# Designing a minibinder against a DUF551 protein

The target is a DUF551 domain-containing protein from Enterobacterales, and the sequence used may be just one domain of it.

Target sequence: MKWISVGDSLPETRSQFQMVIVASNKGIGVANYNKVNGFERVVLNGGTQYSRLEISHWMYLPEDPVS

The starting binder, 94 residues long: GSSDLSALLSSPENREFLARIQIASRLKAIFRGLPPDVYDNITAPIFEFILTASKGMSLKEFLKEVKKIIEKYLKDNPKERKKYLKKVDEFEKQ

Predicted complex (target, then binder):
Amino acid sequence: MKWISVGDSLPETRSQFQMVIVASNKGIGVANYNKVNGFERVVLNGGTQYSRLEISHWMYLPEDPVS
Amino acid sequence: GSSDLSALLSSPENREFLARIQIASRLKAIFRGLPPDVYDNITAPIFEFILTASKGMSLKEFLKEVKKIIEKYLKDNPKERKKYLKKVDEFEKQ
């Protein structure tokens, strides 16, 4: 399991979006990455309203192909 | 930086959340043979369910919910529906 910094690279998308695990200043979550909009539909464990959310790292879901 | 990731992973709540994500990811991989639209439609509700509802739920109870999602999104494709219901049963045996 390897966290990737958003400053190093961003997820590749095979379709409209790529679902990824994210680490943020508000906790661990899941998000959709869209090349146009970036990380969207972020859902953290325990909540969905995020003022000043900062995603620092991401990883592909286990079992997803590495792009 | 990396100390921030360490702090996140030290929480039992975050480790439990990641474990649930890992199980859902293994299930997601079962559906990889479906067309991208159908794949996305089935797998997104599995993750939504994990994120909103599954605290205290056994694997067996969780897989019952996954089967309901399969029934819903493959309602009009009985051959594929039967195939993927069987794959969930095989997953459960592991």

The site combines target strands, bearing M19, I21, I28 and V30, with loops that include W3, N45 and the stretch from L61 to P65. The binder meets it with three helices. Every structure here is computed, and the effect of each substitution is inferred from a prediction rather than measured. Each variant is built on and compared with the working design, the best so far.

## 1. I21E and R32K

Q: Suppose we introduce I21E and R32K. What happens to binding?

A: Predicted binding falls sharply, and the variant has no reliable pose. Binder I21 lay against target I21 and V30, while binder R32 hydrogen-bonded to the backbone of target E63. Burying a charge among hydrophobic side chains is a likely cost, though the lysine may contribute.

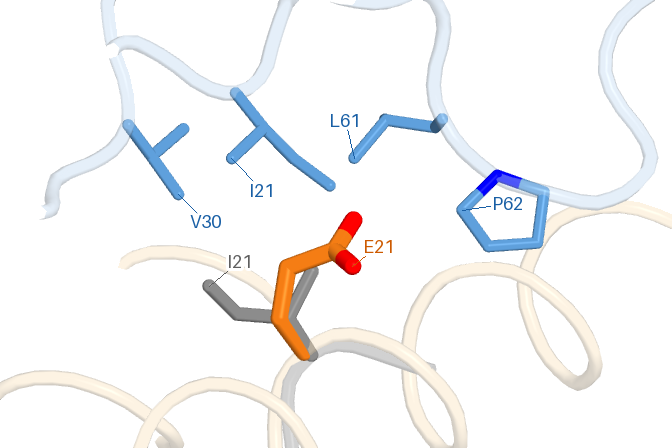
I21E, laid onto the earlier pose near target I21, V30, L61 and P62, with the old side chain gray, the new one orange and target residues blue. Here and below, any dashes link polar atoms that lie close in one sampled model; the text goes by what most predictions agree on, which may be fewer bonds.

## 2. F17N

Q: Imagine a version differing only by F17N. How would its affinity compare?

A: Predicted affinity is comparable. In helix 2, phenylalanine covered target I28, G29 and N45. Asparagine instead hydrogen-bonds to the backbone of target I28, as binder N14 now does too. Polar bonds may compensate for the lost packing. The working design keeps F17.

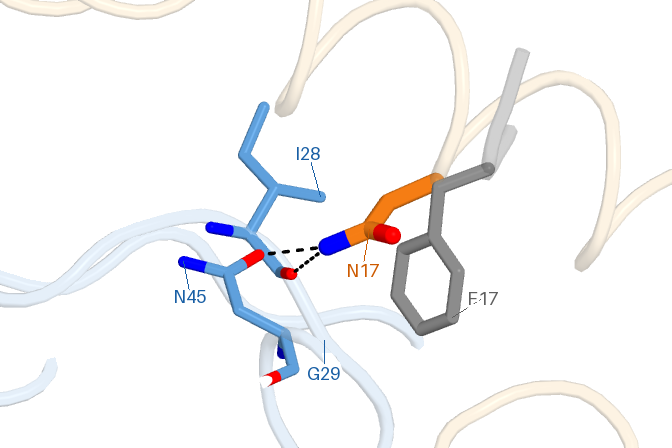
F17N beside target I28, G29 and N45.

## 3. L5P

Q: Is L5P an improvement or a regression?

A: An improvement in predicted binding. Leucine in helix 1 touched target W3 and H57. Proline keeps both, reaches target A23 and forms a backbone hydrogen bond to W3, which binder L9 now also contacts. Proline often fits near a helix's start, and its rigid ring may help seat this end. L5P joins the working design.

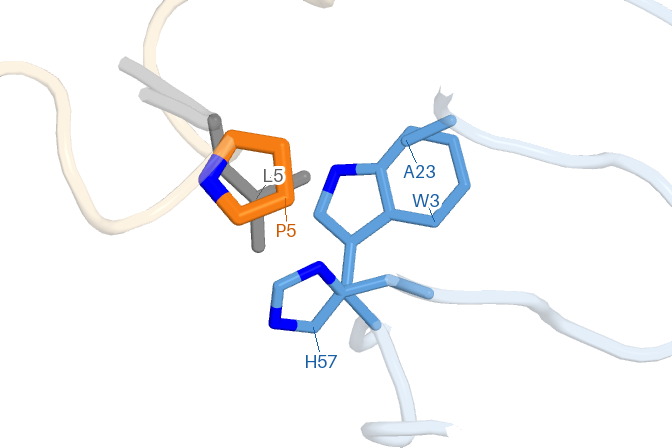
L5P with target W3, A23 and H57.

## 4. R32Y and D40N

Q: Is the variant with R32Y and D40N a stronger or weaker binder?

A: Weaker, as modelled. Tyrosine retains arginine's contact with target P65 but loses its hydrogen bond to the target E63 backbone. In helix 3, asparagine gives up aspartate's bond to target S15 and its contact with target F17. Either loss could explain the result, and neither substitution is kept.

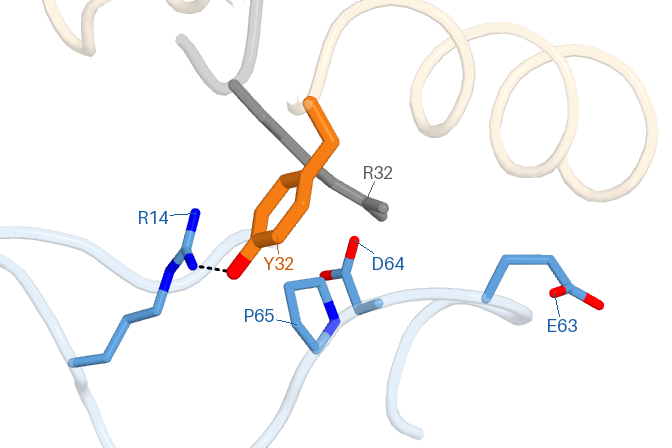
R32Y near target R14, E63, D64 and P65.

## 5. P5L and F31L

Q: Should P5L and F31L go into the working design?

A: No; they are predicted to undermine binding badly. Leucine at position 5 still touches target W3, but loses the backbone bond and the contacts with target A23 and H57. The pose shifts, taking binder I21 off target V30. Position 31 has no lasting target contact either way, so the contacts point toward P5L without isolating it.

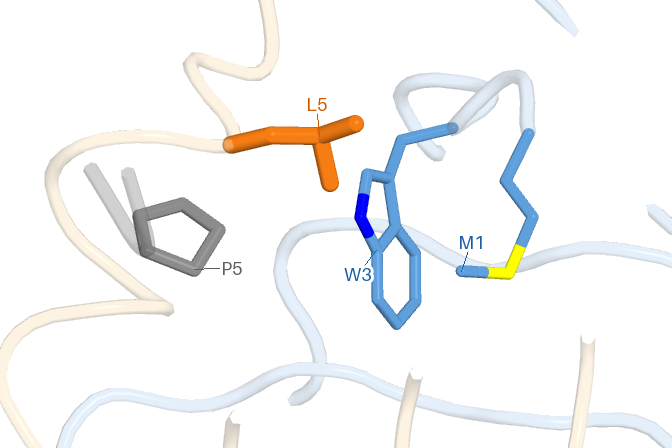
P5L near target M1 and W3, with the old binder laid onto the new pose.

## 6. N14D and S25D

Q: Evaluate N14D with S25D: better binder, worse binder or equivalent?

A: Far worse in the prediction, which finds no convincing placement. Binder N14 touched target I28 and hydrogen-bonded to target N45, while binder S25 sat against target P62. Aspartate's side chain cannot donate a hydrogen bond as asparagine's does, and at position 25 it may be repelled by target E63 and D64. Both are dropped.

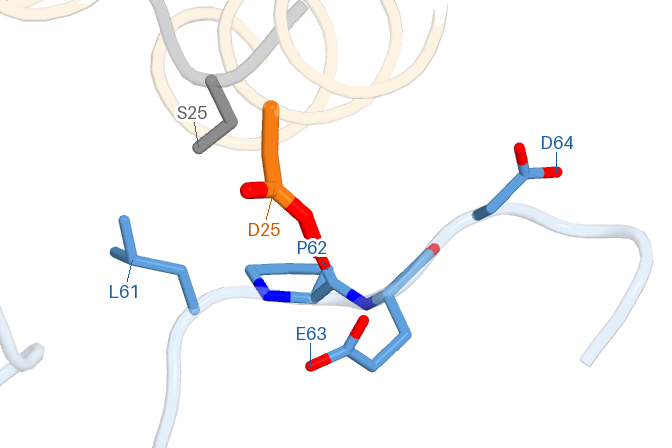
S25D beside target L61, P62, E63 and D64.

## 7. Y39R

Q: If we introduce Y39R, what happens to binding?

A: Predicted binding decreases, so tyrosine stays. It only grazed target D64, and arginine finds no steady partner. Nearby, binder R32 loses its bond to target E63, and binder D40 leaves target S15 and F17. The effect looks indirect, perhaps because tyrosine helps position those neighbours.

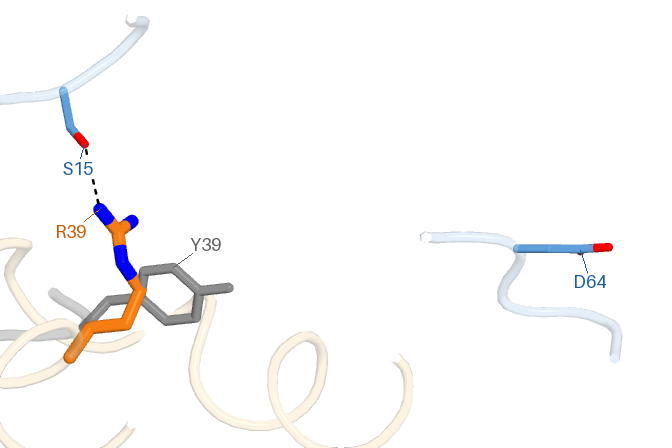
Y39R near target S15 and D64.

## 8. A44Q and D76N

Q: Picture a version with A44Q and D76N. How would its affinity compare?

A: Predicted affinity is higher. Alanine in helix 3 scarcely reached target F17 and M19, whereas the longer, polar glutamine hydrogen-bonds to target N32 and rests against target R41. Position 76, in a binder loop, has no steady target contact before or after. Glutamine is the likelier contributor, but is not tested alone. Both are carried forward.

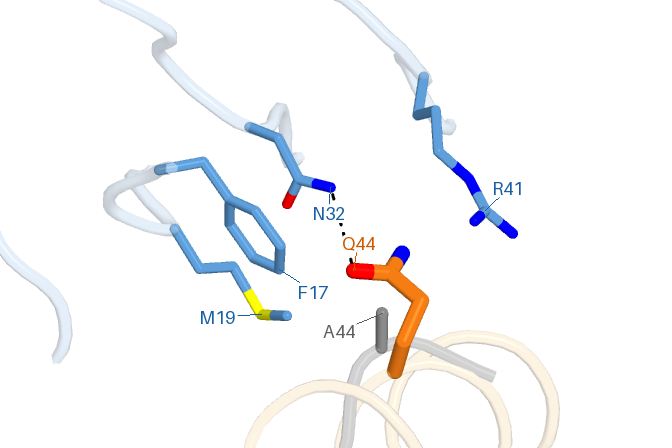
A44Q among target F17, M19, N32 and R41.

## 9. D40L and Q44D

Q: Do D40L and Q44D make an improvement or a regression?

A: A large predicted regression. Leucine loses aspartate's contact with target F17. At position 44, aspartate loses the bond to target N32 and only brushes target R41. Its charge might seem to suit arginine, but it is probably too short to replace glutamine. The blame cannot be divided, and neither is kept.

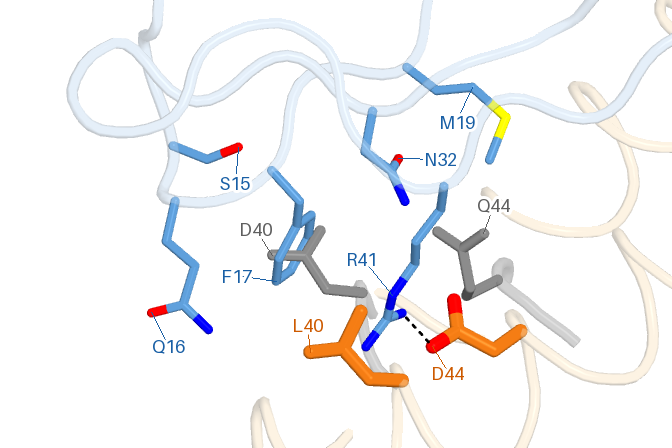
Q44D and D40L near target S15, F17, N32 and R41.

## 10. P5D and N14F

Q: Do P5D and N14F give a stronger or weaker binder?

A: A weaker one, by prediction. Aspartate abandons proline's contacts with target W3 and H57. Phenylalanine at position 14 keeps target I28 and adds target W3 and M59, but cannot make asparagine's bond to target N45. The added hydrophobic contact apparently fails to offset the losses, so the pair is set aside.

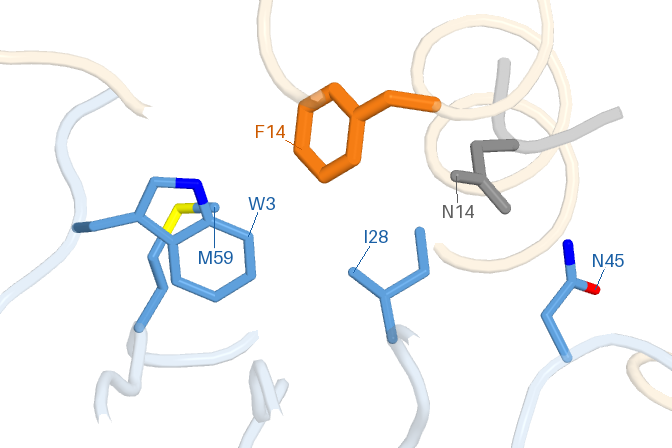
N14F with target W3, I28, N45 and M59.

## 11. L8F and F17I

Q: Should the working design take L8F and F17I?

A: No; predicted binding suffers greatly. The bulkier residue at position 8 holds target I28 but trades target A23 for W3. Isoleucine at position 17 keeps target I28 and N45 but misses G29. Binder L9 leaves target W3, and binder E13 and N14 lose their bonds to target N45. Shape seems to matter even when both replacements are hydrophobic.

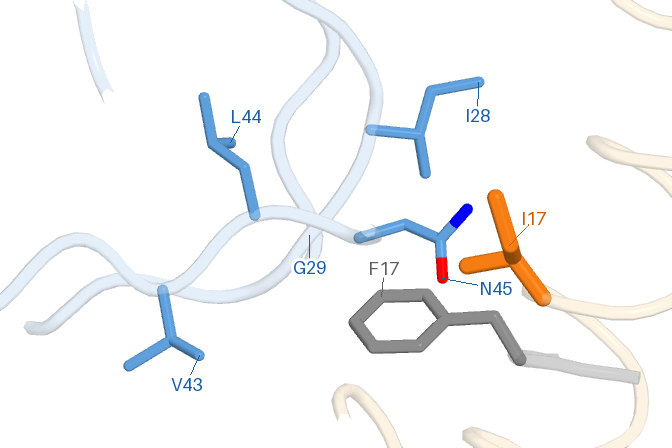
F17I near target I28, G29, L44 and N45.

## 12. R32L and F47Y

Q: Evaluate R32L with F47Y: better, worse or equivalent?

A: Much worse, as computed. Leucine touches target P65 but cannot replace arginine's bond to the target E63 backbone or its salt bridge with target D64. In helix 3, tyrosine keeps phenylalanine's contacts with target M19 and L61 but loses V30. Its hydroxyl may fit this nonpolar patch poorly, though either substitution could be responsible. Both are discarded.

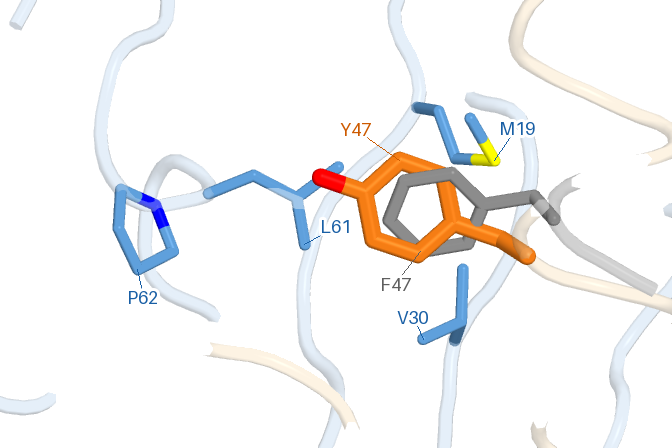
F47Y against target M19, V30, L61 and P62.

## 13. P5L

Q: Suppose we introduce P5L alone. What happens to binding?

A: Predicted binding decreases. Leucine touches target W3 and H57 just as proline does, while the distant salt bridge between binder R32 and target D64 disappears. Local contacts do not explain the drop, but it agrees with variant 3 and may reflect proline's backbone rigidity. Proline stays.

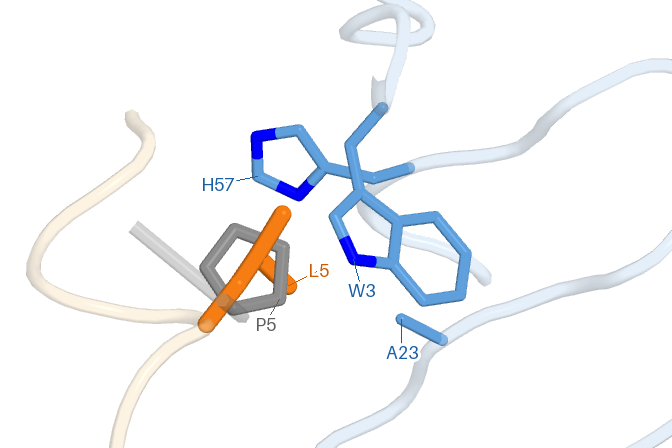
P5L beside target W3, A23 and H57.

## 14. E48D

Q: Imagine changing only E48D. How would affinity compare?

A: Predicted affinity is roughly unchanged. Both acids form a salt bridge from helix 3 to target R41, so the shorter one evidently still reaches. Target N45 swaps its hydrogen bond with binder N14 for one with binder R20. The working design retains E48.

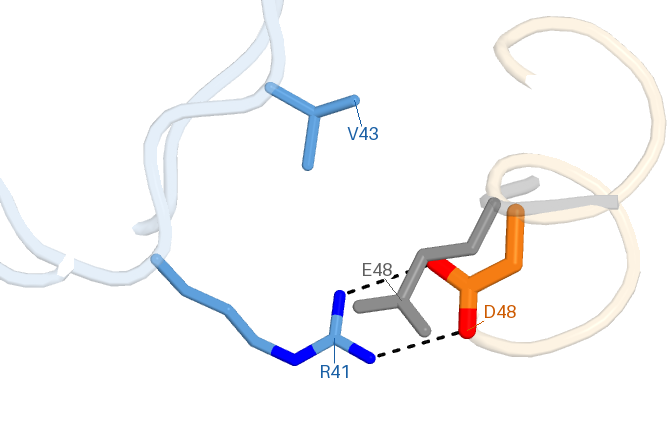
E48D near target R41 and V43.

## 15. D40I

Q: Is D40I an improvement or a regression?

A: A predicted regression, and it is not kept. Isoleucine touches target F17 as aspartate did, but binder E13 and N14 lose their bonds to target N45, and binder I21 leaves target V30. The cause is unclear locally. Aspartate may suit this edge because it can bond to target S15, as in earlier models.

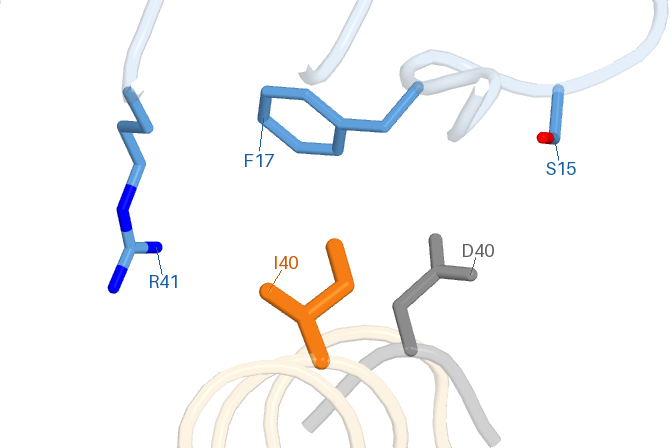
D40I near target S15, F17 and R41.

## 16. F47W

Q: Is the F47W variant stronger or weaker?

A: Far weaker in the prediction. Phenylalanine spanned target M19, V30 and L61, while tryptophan holds only M19. Binder Q44 also loses target N32 and R41. The larger ring probably overfills the space and displaces its neighbour. Together with variant 12, this suggests little room to spare, and F47 remains.

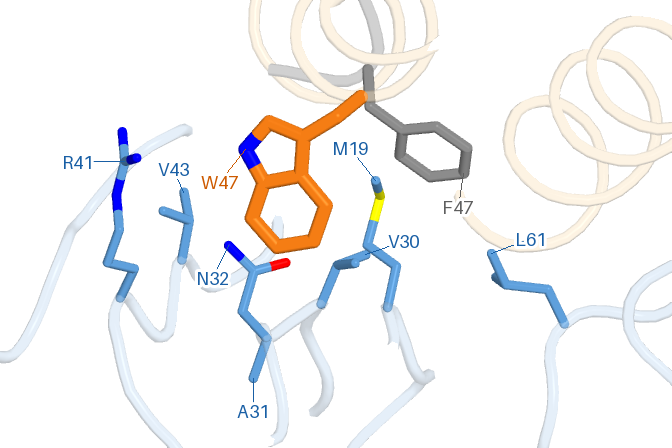
F47W among target M19, V30, N32, R41 and L61.

## 17. F31L and E48D

Q: Should F31L and E48D enter the working design?

A: Yes; they are predicted to boost binding, and both are kept. Aspartate preserves the salt bridge to target R41, and neither residue at position 31 steadily touches the target. Binder L9 gains target M59, and binder Q22 gains target P62. Since E48D alone was neutral, F31L or the combination seems responsible, perhaps through packing within the binder.

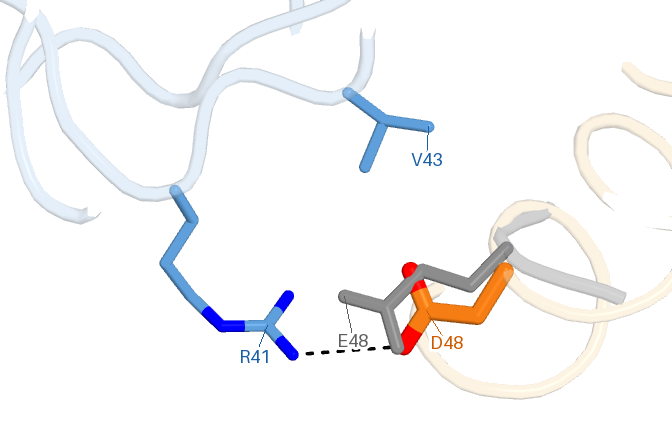
E48D beside target R41 and V43.

## 18. I21V and Y39R

Q: Evaluate I21V with Y39R: better, worse or equivalent?

A: Far worse, as predicted. The smaller valine still touches target I21 but no longer reaches target V30. Position 39 makes no steady target contact either way, yet binder R32 loses its salt bridge with target D64. Y39R was already unfavorable alone, so valine's share is uncertain. Neither is adopted.

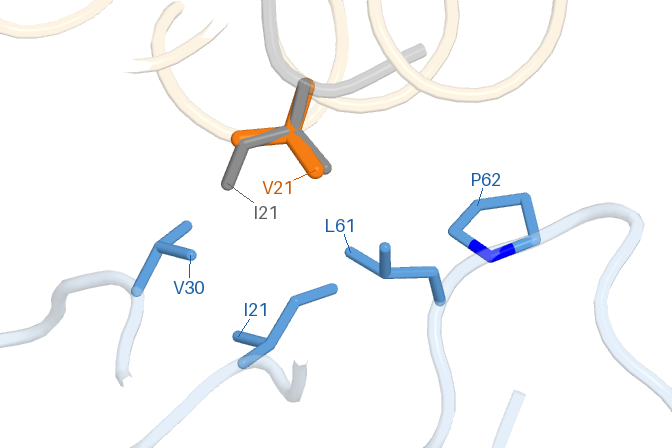
I21V near target I21, V30, L61 and P62.

## 19. F17Q and Q44M

Q: If we introduce F17Q and Q44M, what happens to binding?

A: Predicted binding drops steeply, and both are rejected. Glutamine at position 17 keeps target N45 but loses target I28, G29 and L44. Methionine at position 44 loses target N32 and R41. Because F17N was tolerated, polarity at position 17 is an insufficient explanation; glutamine's length or the missing bond to target N32 may matter.

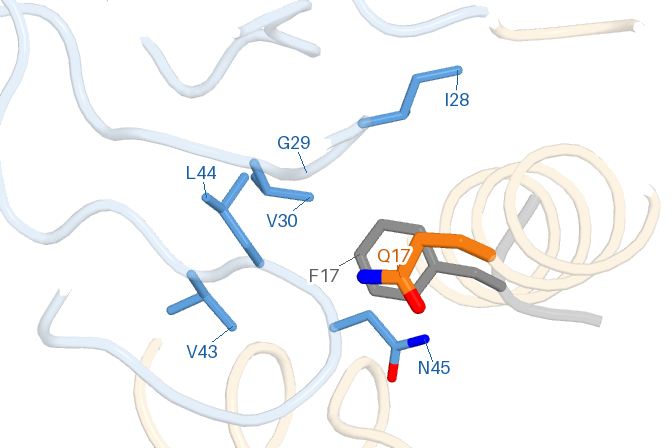
F17Q near target I28, G29, L44 and N45.

## The final design

The best design is variant 17, carrying L5P, F31L, A44Q, E48D and D76N. Its interface is modelled with confidence, and its predicted binding is far better than at the start.

Final sequence: GSSDPSALLSSPENREFLARIQIASRLKAILRGLPPDVYDNITQPIFDFILTASKGMSLKEFLKEVKKIIEKYLKNNPKERKKYLKKVDEFEKQ

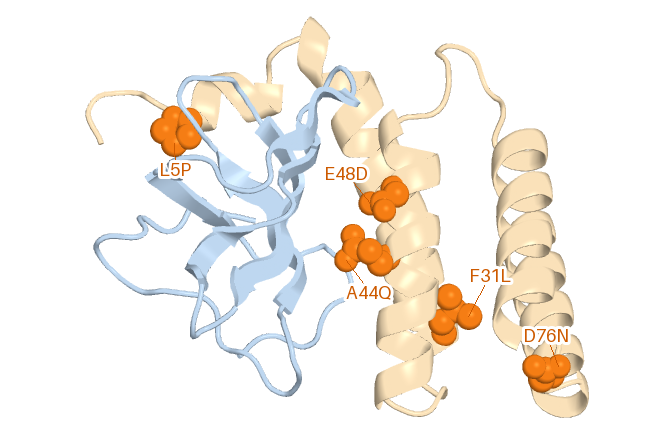
The final complex, with the target pale blue, the binder pale orange and side chains that differ from the start as orange spheres.

## What this target wants

The predictions favor a closely fitted hydrophobic centre, with binder I21 on target I21 and V30, and binder F47 on target M19 and L61. Binder L8, F17 and L18 cover target I28, although asparagine is tolerated at position 17. Proline at position 5, beside target W3 and H57, is the best-supported single gain.

Around that centre, they favor polar side chains of suitable reach: binder N14 for target N45, binder R32 for target D64, binder D40 for target S15, binder Q44 for target N32, and either acid at position 48 for target R41. The evidence for positions 14, 32 and 44 comes from paired substitutions, as does that for leucine at position 31, which makes no steady target contact.

The clearest things to avoid are tryptophan at position 47, isoleucine at 40, arginine at 39 and a return to leucine at 5. With less certainty, the predictions also disfavor acids at positions 14, 21 and 25, and giving up the arginine that faces the target's acidic loop.